The target is a DUF6538 domain-containing protein from Enterobacteriaceae.

Target sequence: MRYKPNQYLICDSYGNYYLRITLPVYMQPFFEGKRTFVRSLHTSNLRVARRKRDQIADEYHCLRESVAPVNSTIENTLELFEPPRKS

Starting binder sequence: SLERTVRRMAEDLREYVDEVIEHPEARRRLRALIDEAEREARRNPFRSFATLFNLAYSVDRYLGGRGSFPRSRGKFSIRAARKHLPKYRFLLEQ

This is the structural model for those sequences.
Amino acid sequence: MRYKPNQYLICDSYGNYYLRITLPVYMQPFFEGKRTFVRSLHTSNLRVARRKRDQIADEYHCLRESVAPVNSTIENTLELFEPPRKS
Amino acid sequence: SLERTVRRMAEDLREYVDEVIEHPEARRRLRALIDEAEREARRNPFRSFATLFNLAYSVDRYLGGRGSFPRSRGKFSIRAARKHLPKYRFLLEQ
């Protein structure tokens, strides 16, 4: 059970399922600067929607894991040695 | 080619980091990340590009800039570099 039952899923008023992922700031540049990634799953069947969600979420987490360690290193370096200039 | 773009980004980012990062240890650590990405540029150019893109974005944002790597350092821009982003069959387009 890789994800919670309805994780990343939303359903419109017609019963159609969409994938929705709120993007951390460091991922937004990969998605045209958008804060949220939304995509129709083209189904009203929850089991089909969950299977499609699993495929997309797996690729998303794979990409995020390749980027997140470097982002953490960068932010920690800046916070420890180069505090914000304006504050 | 994306490998060539990565190598140009690395050169520009070293100059940027040297100019704007005051602490010697911070400069050393950020330069080490740039060097590692450049070493991997042939084997994994998309991952190297993503690393450098995030580095440029994060440093600029942290220092009070917004979404802009200084263009005066070369012909590279973040907007132009986006076209080389990795393609994932489920993430990028329907």
């Amino acid at each position: 059970m890789r994800y919670k039952p309805n994780q990343y899923l939303i359903c419109d008023s017609y019963g159609n399922y969409y994938l929705r992922i709120t993007l951390p700031v460091y991922m937004q540049p990969f998605f045209e600067g958008k804060r949220t990634f939304v995509r129709s799953l083209h189904t009203s069947n929850l089991r089909v929607a969950r299977r499609k969600r699993d495929q997309i979420a797996d690729e998303y987490h794979c990409l995020r894991e390749s980027v997140a360690p470097v982002n953490s290193t960068i932010e920690n370096t800046l916070e420890l040695f180069e505090p914000p200039r304006k504050s | 080619s994306l490998e060539r773009t990565v190598r140009r980004m690395a050169e520009d980012l070293r100059e940027y980091v040297d100019e704007v990062i005051e602490h010697p240890e911070a400069r050393r650590r950020l330069r080490a990340l740039i060097d590692e990405a450049e070493r991997e540029a042939r084997r994994n150019p998309f991952r190297s590009f993503a690393t450098l893109f995030n580095l440029a974005y994060s440093v600029d944002r942290y220092l009070g800039g917004r979404g802009s790597f200084p263009r005066s350092r070369g012909k590279f821009s973040i907007r132009a570099a986006r076209k080389h982003l990795p393609k994932y069959r489920f993430l990028l387009e329907q």

Every structure and every change in binding described here was predicted by computation, not measured.

## Mutant 1: A50D

The A50D change was predicted to hurt binding. A50, in the binder's third helix, had rested against the target's F30, and with aspartate there the complex could no longer be modelled with confidence. A charged group is costly to bury beside an aromatic ring, which may explain the result.

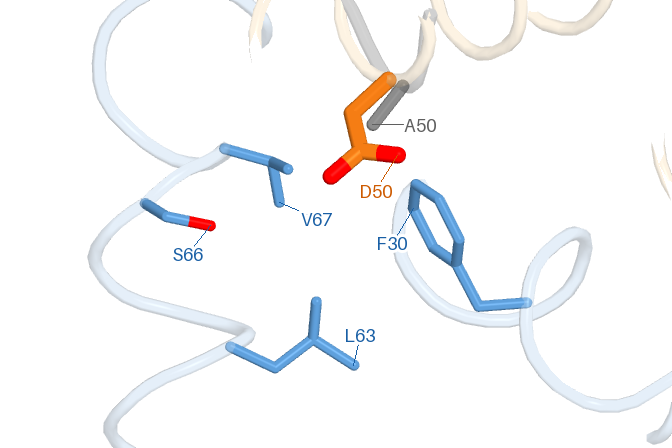
A50D near target F30, L63, S66 and V67, with the old side chain in gray, the new one in orange and the target's residues in blue. Only one of the repeated predictions is pictured each time, with dashes for its possible hydrogen bonds; the description keeps to bonds found in a majority of the models.

## Mutant 2: T51V

Consider T51V, which improved predicted binding. Both threonine and valine touched the target's V70 from helix 3. They have nearly the same shape, but valine replaces a hydroxyl with a methyl, probably a better match for a nonpolar neighbor. Elsewhere, binder F90 reached target L63, while binder L33 lost its contact with T73. This mutant became the parent sequence.

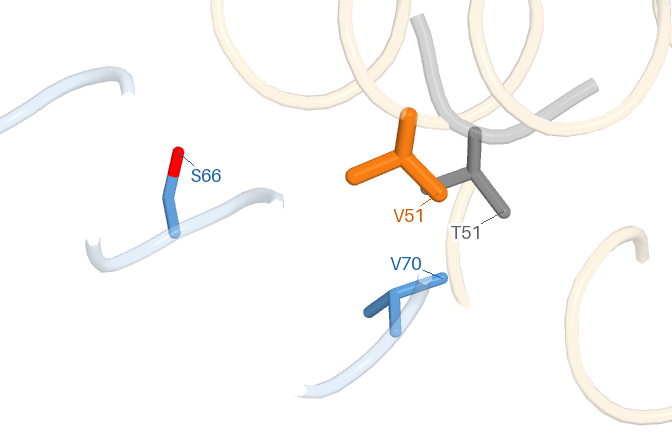
T51V beside target S66 and V70.

## Mutant 3: F53L

With F53L in place, the binder far outperformed the parent sequence in the predictions. Leucine met the same target residues as phenylalanine, P29 and F30, but the pose shifted. Binder N54 now touched V70 and I74, and binder Y57 reached E32, at the cost of contacts with target E79 and L63. The smaller side chain may have let helix 3 settle more comfortably. F53L was carried forward.

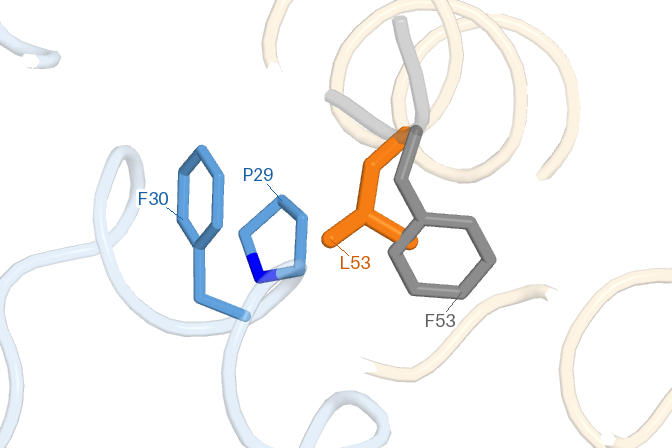
F53L beside target P29 and F30.

## Mutant 4: Y88L

With Y88L, the modelled binder appeared to bind the target much less tightly. Y88, in the binder's C-terminal loop, had lain against target E59, C62 and L63 and hydrogen-bonded to S66. Leucine gave up these contacts and touched F30 instead, while binder N54 lost its hold on V70, N71 and I74. Tyrosine's broad ring and polar tip seem suited to this partly polar surface. The parent sequence kept Y88.

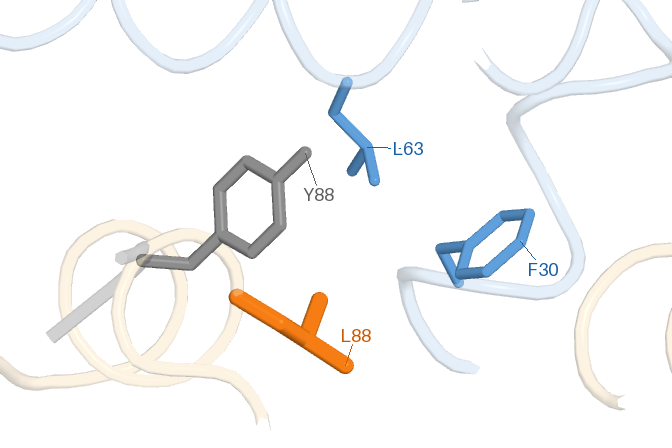
Y88L with target F30 and L63, the old binder laid onto the new pose.

## Mutant 5: Y62D

The Y62D change was predicted to hurt binding badly. Y62, near the end of helix 3, had nestled among target L78, E82, P83 and P84 and hydrogen-bonded to the backbone of E82. The mutant had no reliable modelled pose. Aspartate offers no ring for the prolines to lean on and brings a negative charge toward a glutamate, and either could account for the loss.

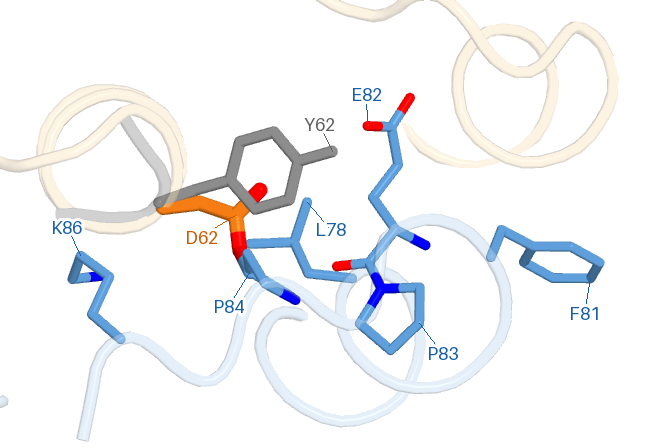
Y62D near target L78, F81, E82, P83, P84 and K86.

## Mutant 6: L53I

Consider L53I, which greatly worsened predicted binding. Isoleucine still touched target P29 and F30, but the neighboring binder residue N54 lost its contacts with V70 and N71, including a hydrogen bond. Isoleucine is an isomer of leucine that branches closer to the backbone, so shape probably mattered more here than hydrophobicity. L53 stayed.

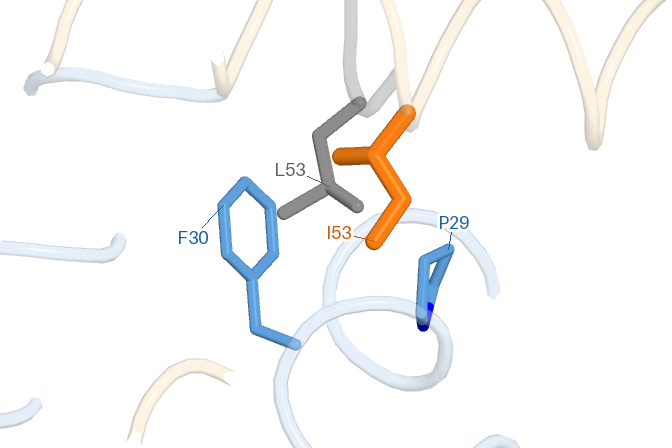
L53I beside target P29 and F30.

## Mutant 7: E93Y

The binder carrying E93Y fell far short of the parent sequence in the predictions. E93, near the C-terminus, had made a backbone hydrogen bond to target R39, whereas tyrosine only grazed that residue. The pose shifted, bringing binder I21, E22 and H23 to target E82 and taking binder N54 away from V70, N71 and I74. The bulky ring may have unsettled the tail, and the substitution was dropped.

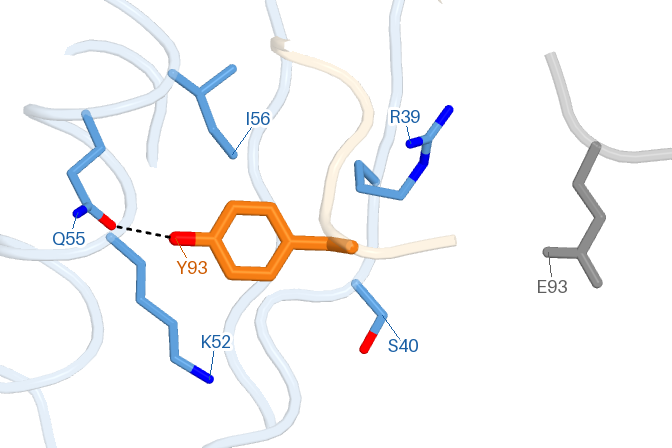
E93Y with target R39, S40, K52, Q55 and I56, the old binder laid onto the new pose.

## Mutant 8: L53Y

With L53Y, the binder was expected to bind much less tightly. Tyrosine kept the contacts with target P29 and F30, but the pose moved, and the contacts gained with F53L (binder N54 to V70 and I74, binder Y57 to E32) disappeared. New ones to target I74 and N71 evidently did not compensate. Like the original phenylalanine, tyrosine may be too bulky for this spot.

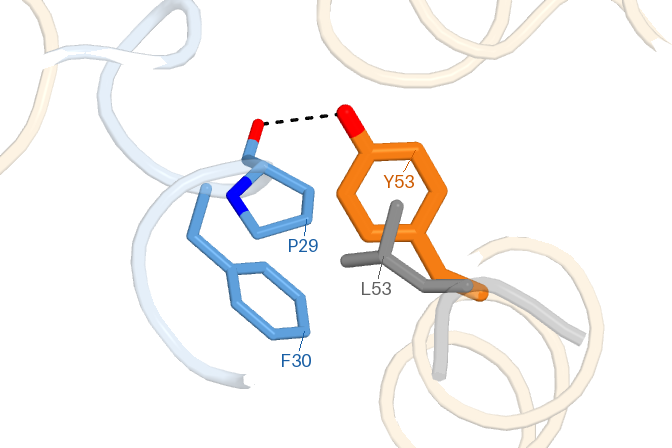
L53Y beside target P29 and F30.

## Mutant 9: F49Y, L55I and Y88L

Together, F49Y, L55I and Y88L were predicted to hurt binding severely. In helix 3, position 49 had no steady target contact with either side chain, and position 55 touched target I74 with both. L88 again left the surface around E59, C62, L63 and S66 for F30. Y88L alone had caused a large drop, so it is the likeliest cause, though the other substitutions may have contributed. None was kept.

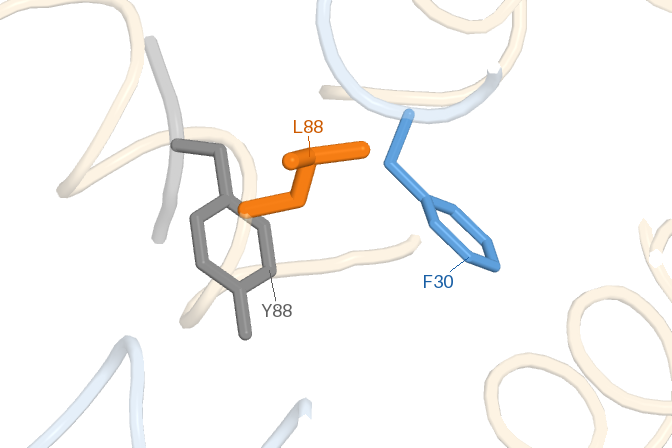
Y88L with target F30, the old binder laid onto the new pose.

## Mutant 10: L53M

Consider L53M, which made predicted binding much worse. Methionine touched target P29 but no longer F30, which binder F49 contacted instead, and binder N54 lost N71 and I74. A flexible, unbranched chain may fill this site less snugly. Leucine had now beaten two aromatic side chains and two of about its own size, suggesting a demand for a particular shape.

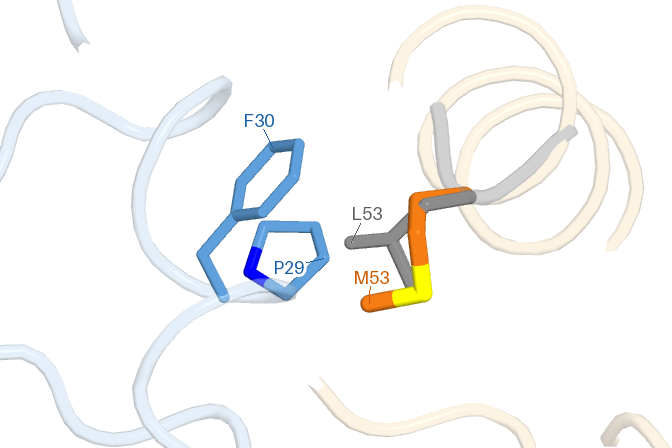
L53M beside target P29 and F30.

## Mutant 11: R61N

With R61N, the computed result was far below that of the parent sequence. From helix 3, R61 had touched target V25 and formed a salt bridge with E75. With asparagine, no dependable pose emerged. Arginine supplies both a long chain for nonpolar contact and a positive tip, and short, neutral asparagine probably could replace neither. R61 was retained.

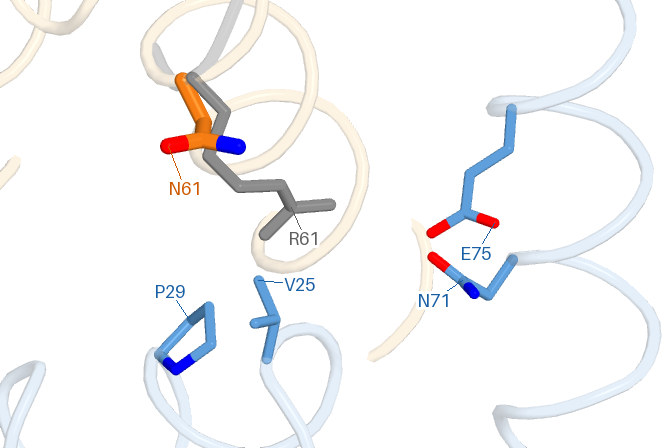
R61N near target V25, P29, N71 and E75.

## Mutant 12: L33H, F90Q and E93W

With L33H, F90Q and E93W, the modelled binder appeared to bind less tightly. In helix 2, L33 had only brushed target T73 and I74, while histidine leaned on I74 and hydrogen-bonded to T77. In the tail, Q90 kept a backbone hydrogen bond to target E59 but lost the one to R39, along with phenylalanine's packing against Q55, I56 and E59. W93 traded its backbone bond to R39 for contact with F31 and L63, and binder L91 lost F31 and F37. The rearranged tail may have outweighed the gains, but no single substitution can be blamed. All were discarded.

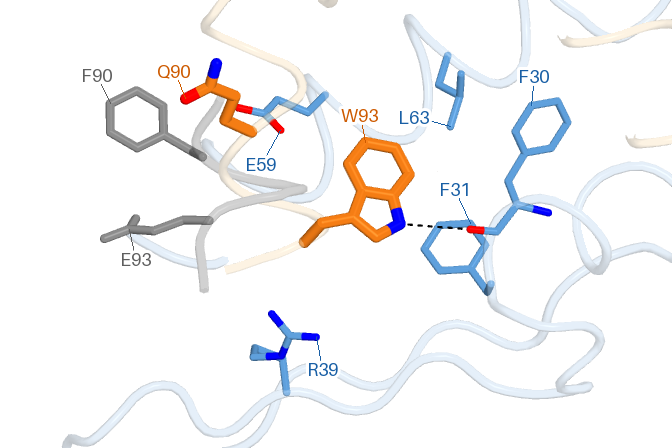
F90Q and E93W with target F30, F31, R39, E59 and L63, the old binder laid onto the new pose.

## Mutant 13: L33A, L55M and K87I

The combination of L33A, L55M and K87I was predicted to hurt binding greatly. A33 had no steady contact, and M55 only skimmed target I74, where leucine had sat firmly. K87 had been marginal, near target E59 and C62, but isoleucine reached F31, I56, E59 and Y60. The pose shifted, and binder N54, Y57 and I78 lost contacts. I87 may have competed for the surface used by binder L91, although the effects cannot be separated. The parent sequence was unchanged.

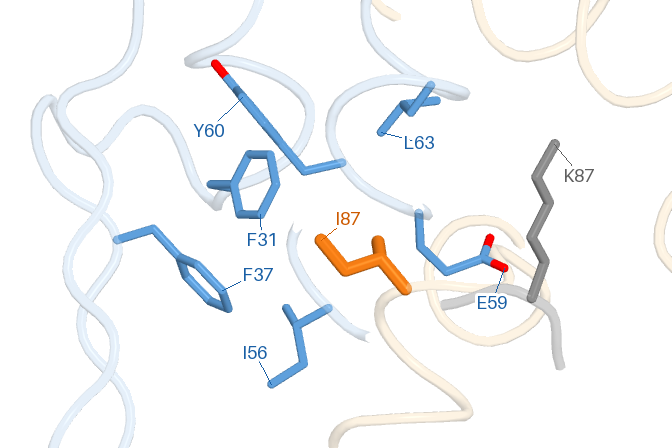
K87I with target F31, F37, I56, E59, Y60 and L63, the old binder laid onto the new pose.

## Mutant 14: A26L, F90R and E93K

Consider A26L, F90R and E93K, which together improved predicted binding. In helix 2, A26 had touched only target F81, and the longer leucine also reached L78. R90 lost contact with target I56 but kept the backbone hydrogen bonds to R39 and E59 and added a salt bridge to E59. K93 lost its backbone bond and barely met R39.

Better nonpolar packing and charge pairing are both plausible reasons, but neither was tested alone. Binder N54 lost its contacts with V70 and N71 here too, so their loss need not explain the earlier drops. All three substitutions entered the parent sequence.

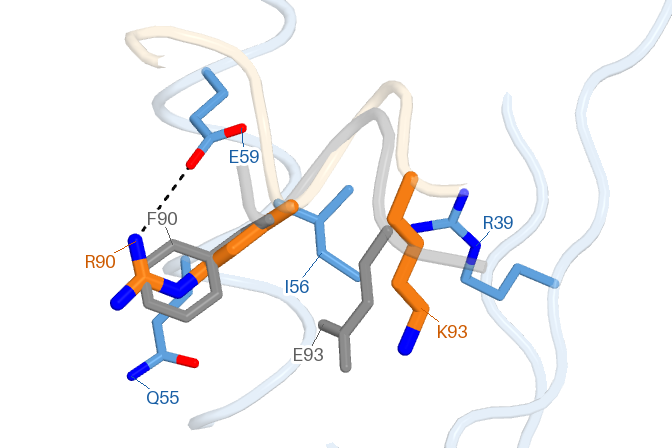
F90R and E93K near target R39, Q55, I56 and E59.

## Mutant 15: V51I, L55I and K87R

The binder with V51I, L55I and K87R underperformed the parent sequence in the predictions. Positions 51 and 55 still touched target V70 and I74, respectively, and position 87 remained only loosely in contact with E59. Binder I78 even gained a contact with L63, and binder Y88 a hydrogen bond to S66. The contacts do not explain the decline, and the set was dropped.

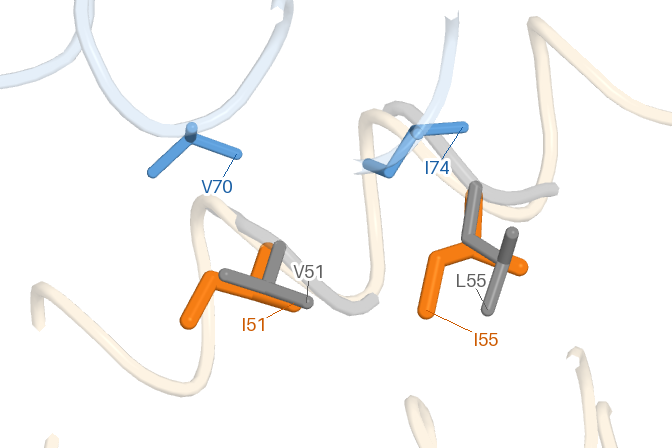
V51I and L55I beside target V70 and I74.

## Mutant 16: F46T, F76E and Y88L

With F46T, F76E and Y88L, the binder was predicted to bind far less tightly. F46, in helix 3, had covered target L63 and S66, whereas the smaller threonine just brushed S66. Position 76 had no steady contact before or after. L88 once more abandoned target E59, C62 and L63 for F30. Removing both rings from around L63 probably weakened that patch, though only Y88L was ever tested alone. None of these was carried forward.

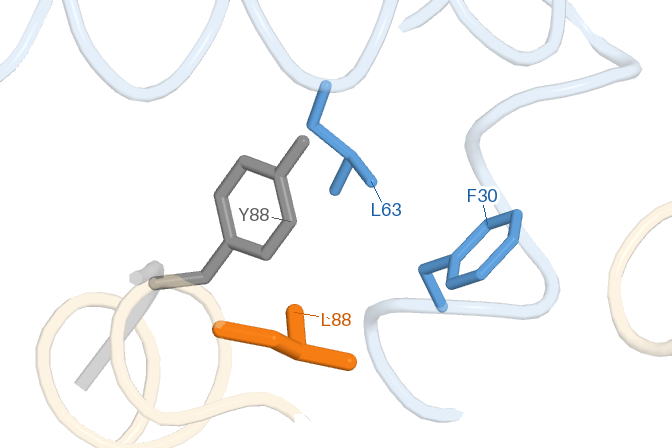
Y88L with target F30 and L63, the old binder laid onto the new pose.

## Mutant 17: L30F, L53M and K93F

The L30F, L53M and K93F changes were predicted to hurt binding substantially. Binder F30, in helix 2, made firmer contact with target L78 than leucine had, and F93 went from lysine's glancing touch on R39 to the target's F30, F31 and L63. M53 touched both P29 and F30 this time, but binder Y57 lost E32 and G33, and binder S58 lost its hydrogen bond to E75. L53M and an aromatic at 93 had each fared poorly alone, so either may have contributed.

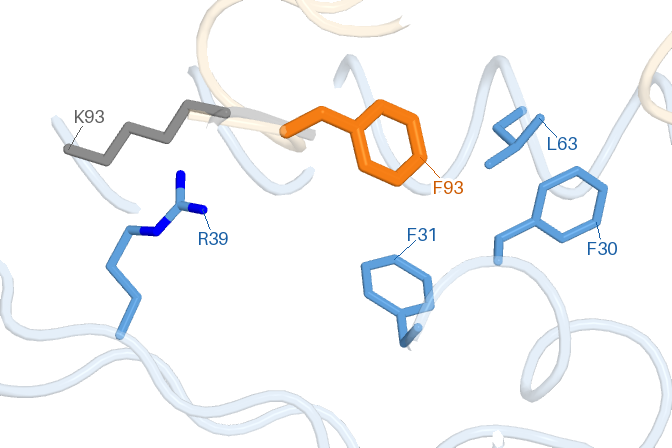
K93F near target F30, F31, R39 and L63.

## What the target wants

The best design was mutant 14, carrying A26L, T51V, F53L, F90R and E93K. Its predicted binding was far better than that of the starting binder, and its interface was modelled with confidence.

Final binder sequence: SLERTVRRMAEDLREYVDEVIEHPELRRRLRALIDEAEREARRNPFRSFAVLLNLAYSVDRYLGGRGSFPRSRGKFSIRAARKHLPKYRRLLKQ

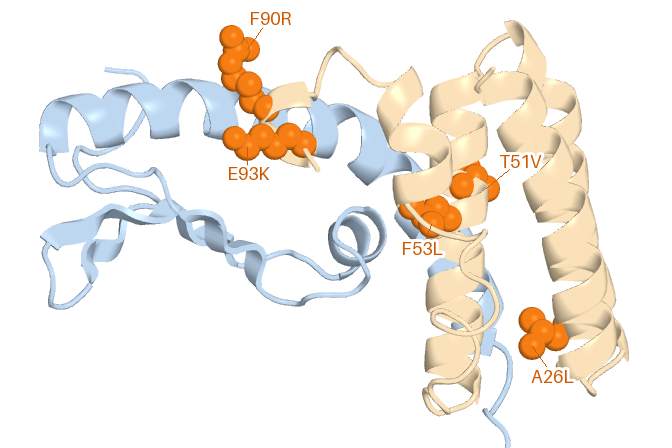
The final complex, with the target in pale blue, the binder in pale orange and the side chains that differ from the start as orange spheres.

The predictions favor a closely fitted helix 3: a small nonpolar residue at 50 against target F30, valine at 51 against V70, and specifically leucine at 53 against P29 and F30. Farther along, they favor arginine at 61 to pair with target E75, and tyrosine at 62 against L78 and the E82 to P84 loop.

In the binder's tail, they favor tyrosine at 88 against target E59, C62 and L63. L91, never varied, sat among target F31, F37, Y60 and L63. Leucine at 26 against target L78 and F81, arginine at 90 beside E59, and lysine at 93 were favored as a group.

The predictions argue against aspartate at 50 or 62, asparagine at 61, leucine at 88, and the other residues tried at 53. Aromatics at 93 also appeared only in mutants with weaker predicted binding. Extra hydrophobic contacts often came with losses elsewhere, so the modelled target seems to reward fit more than added bulk.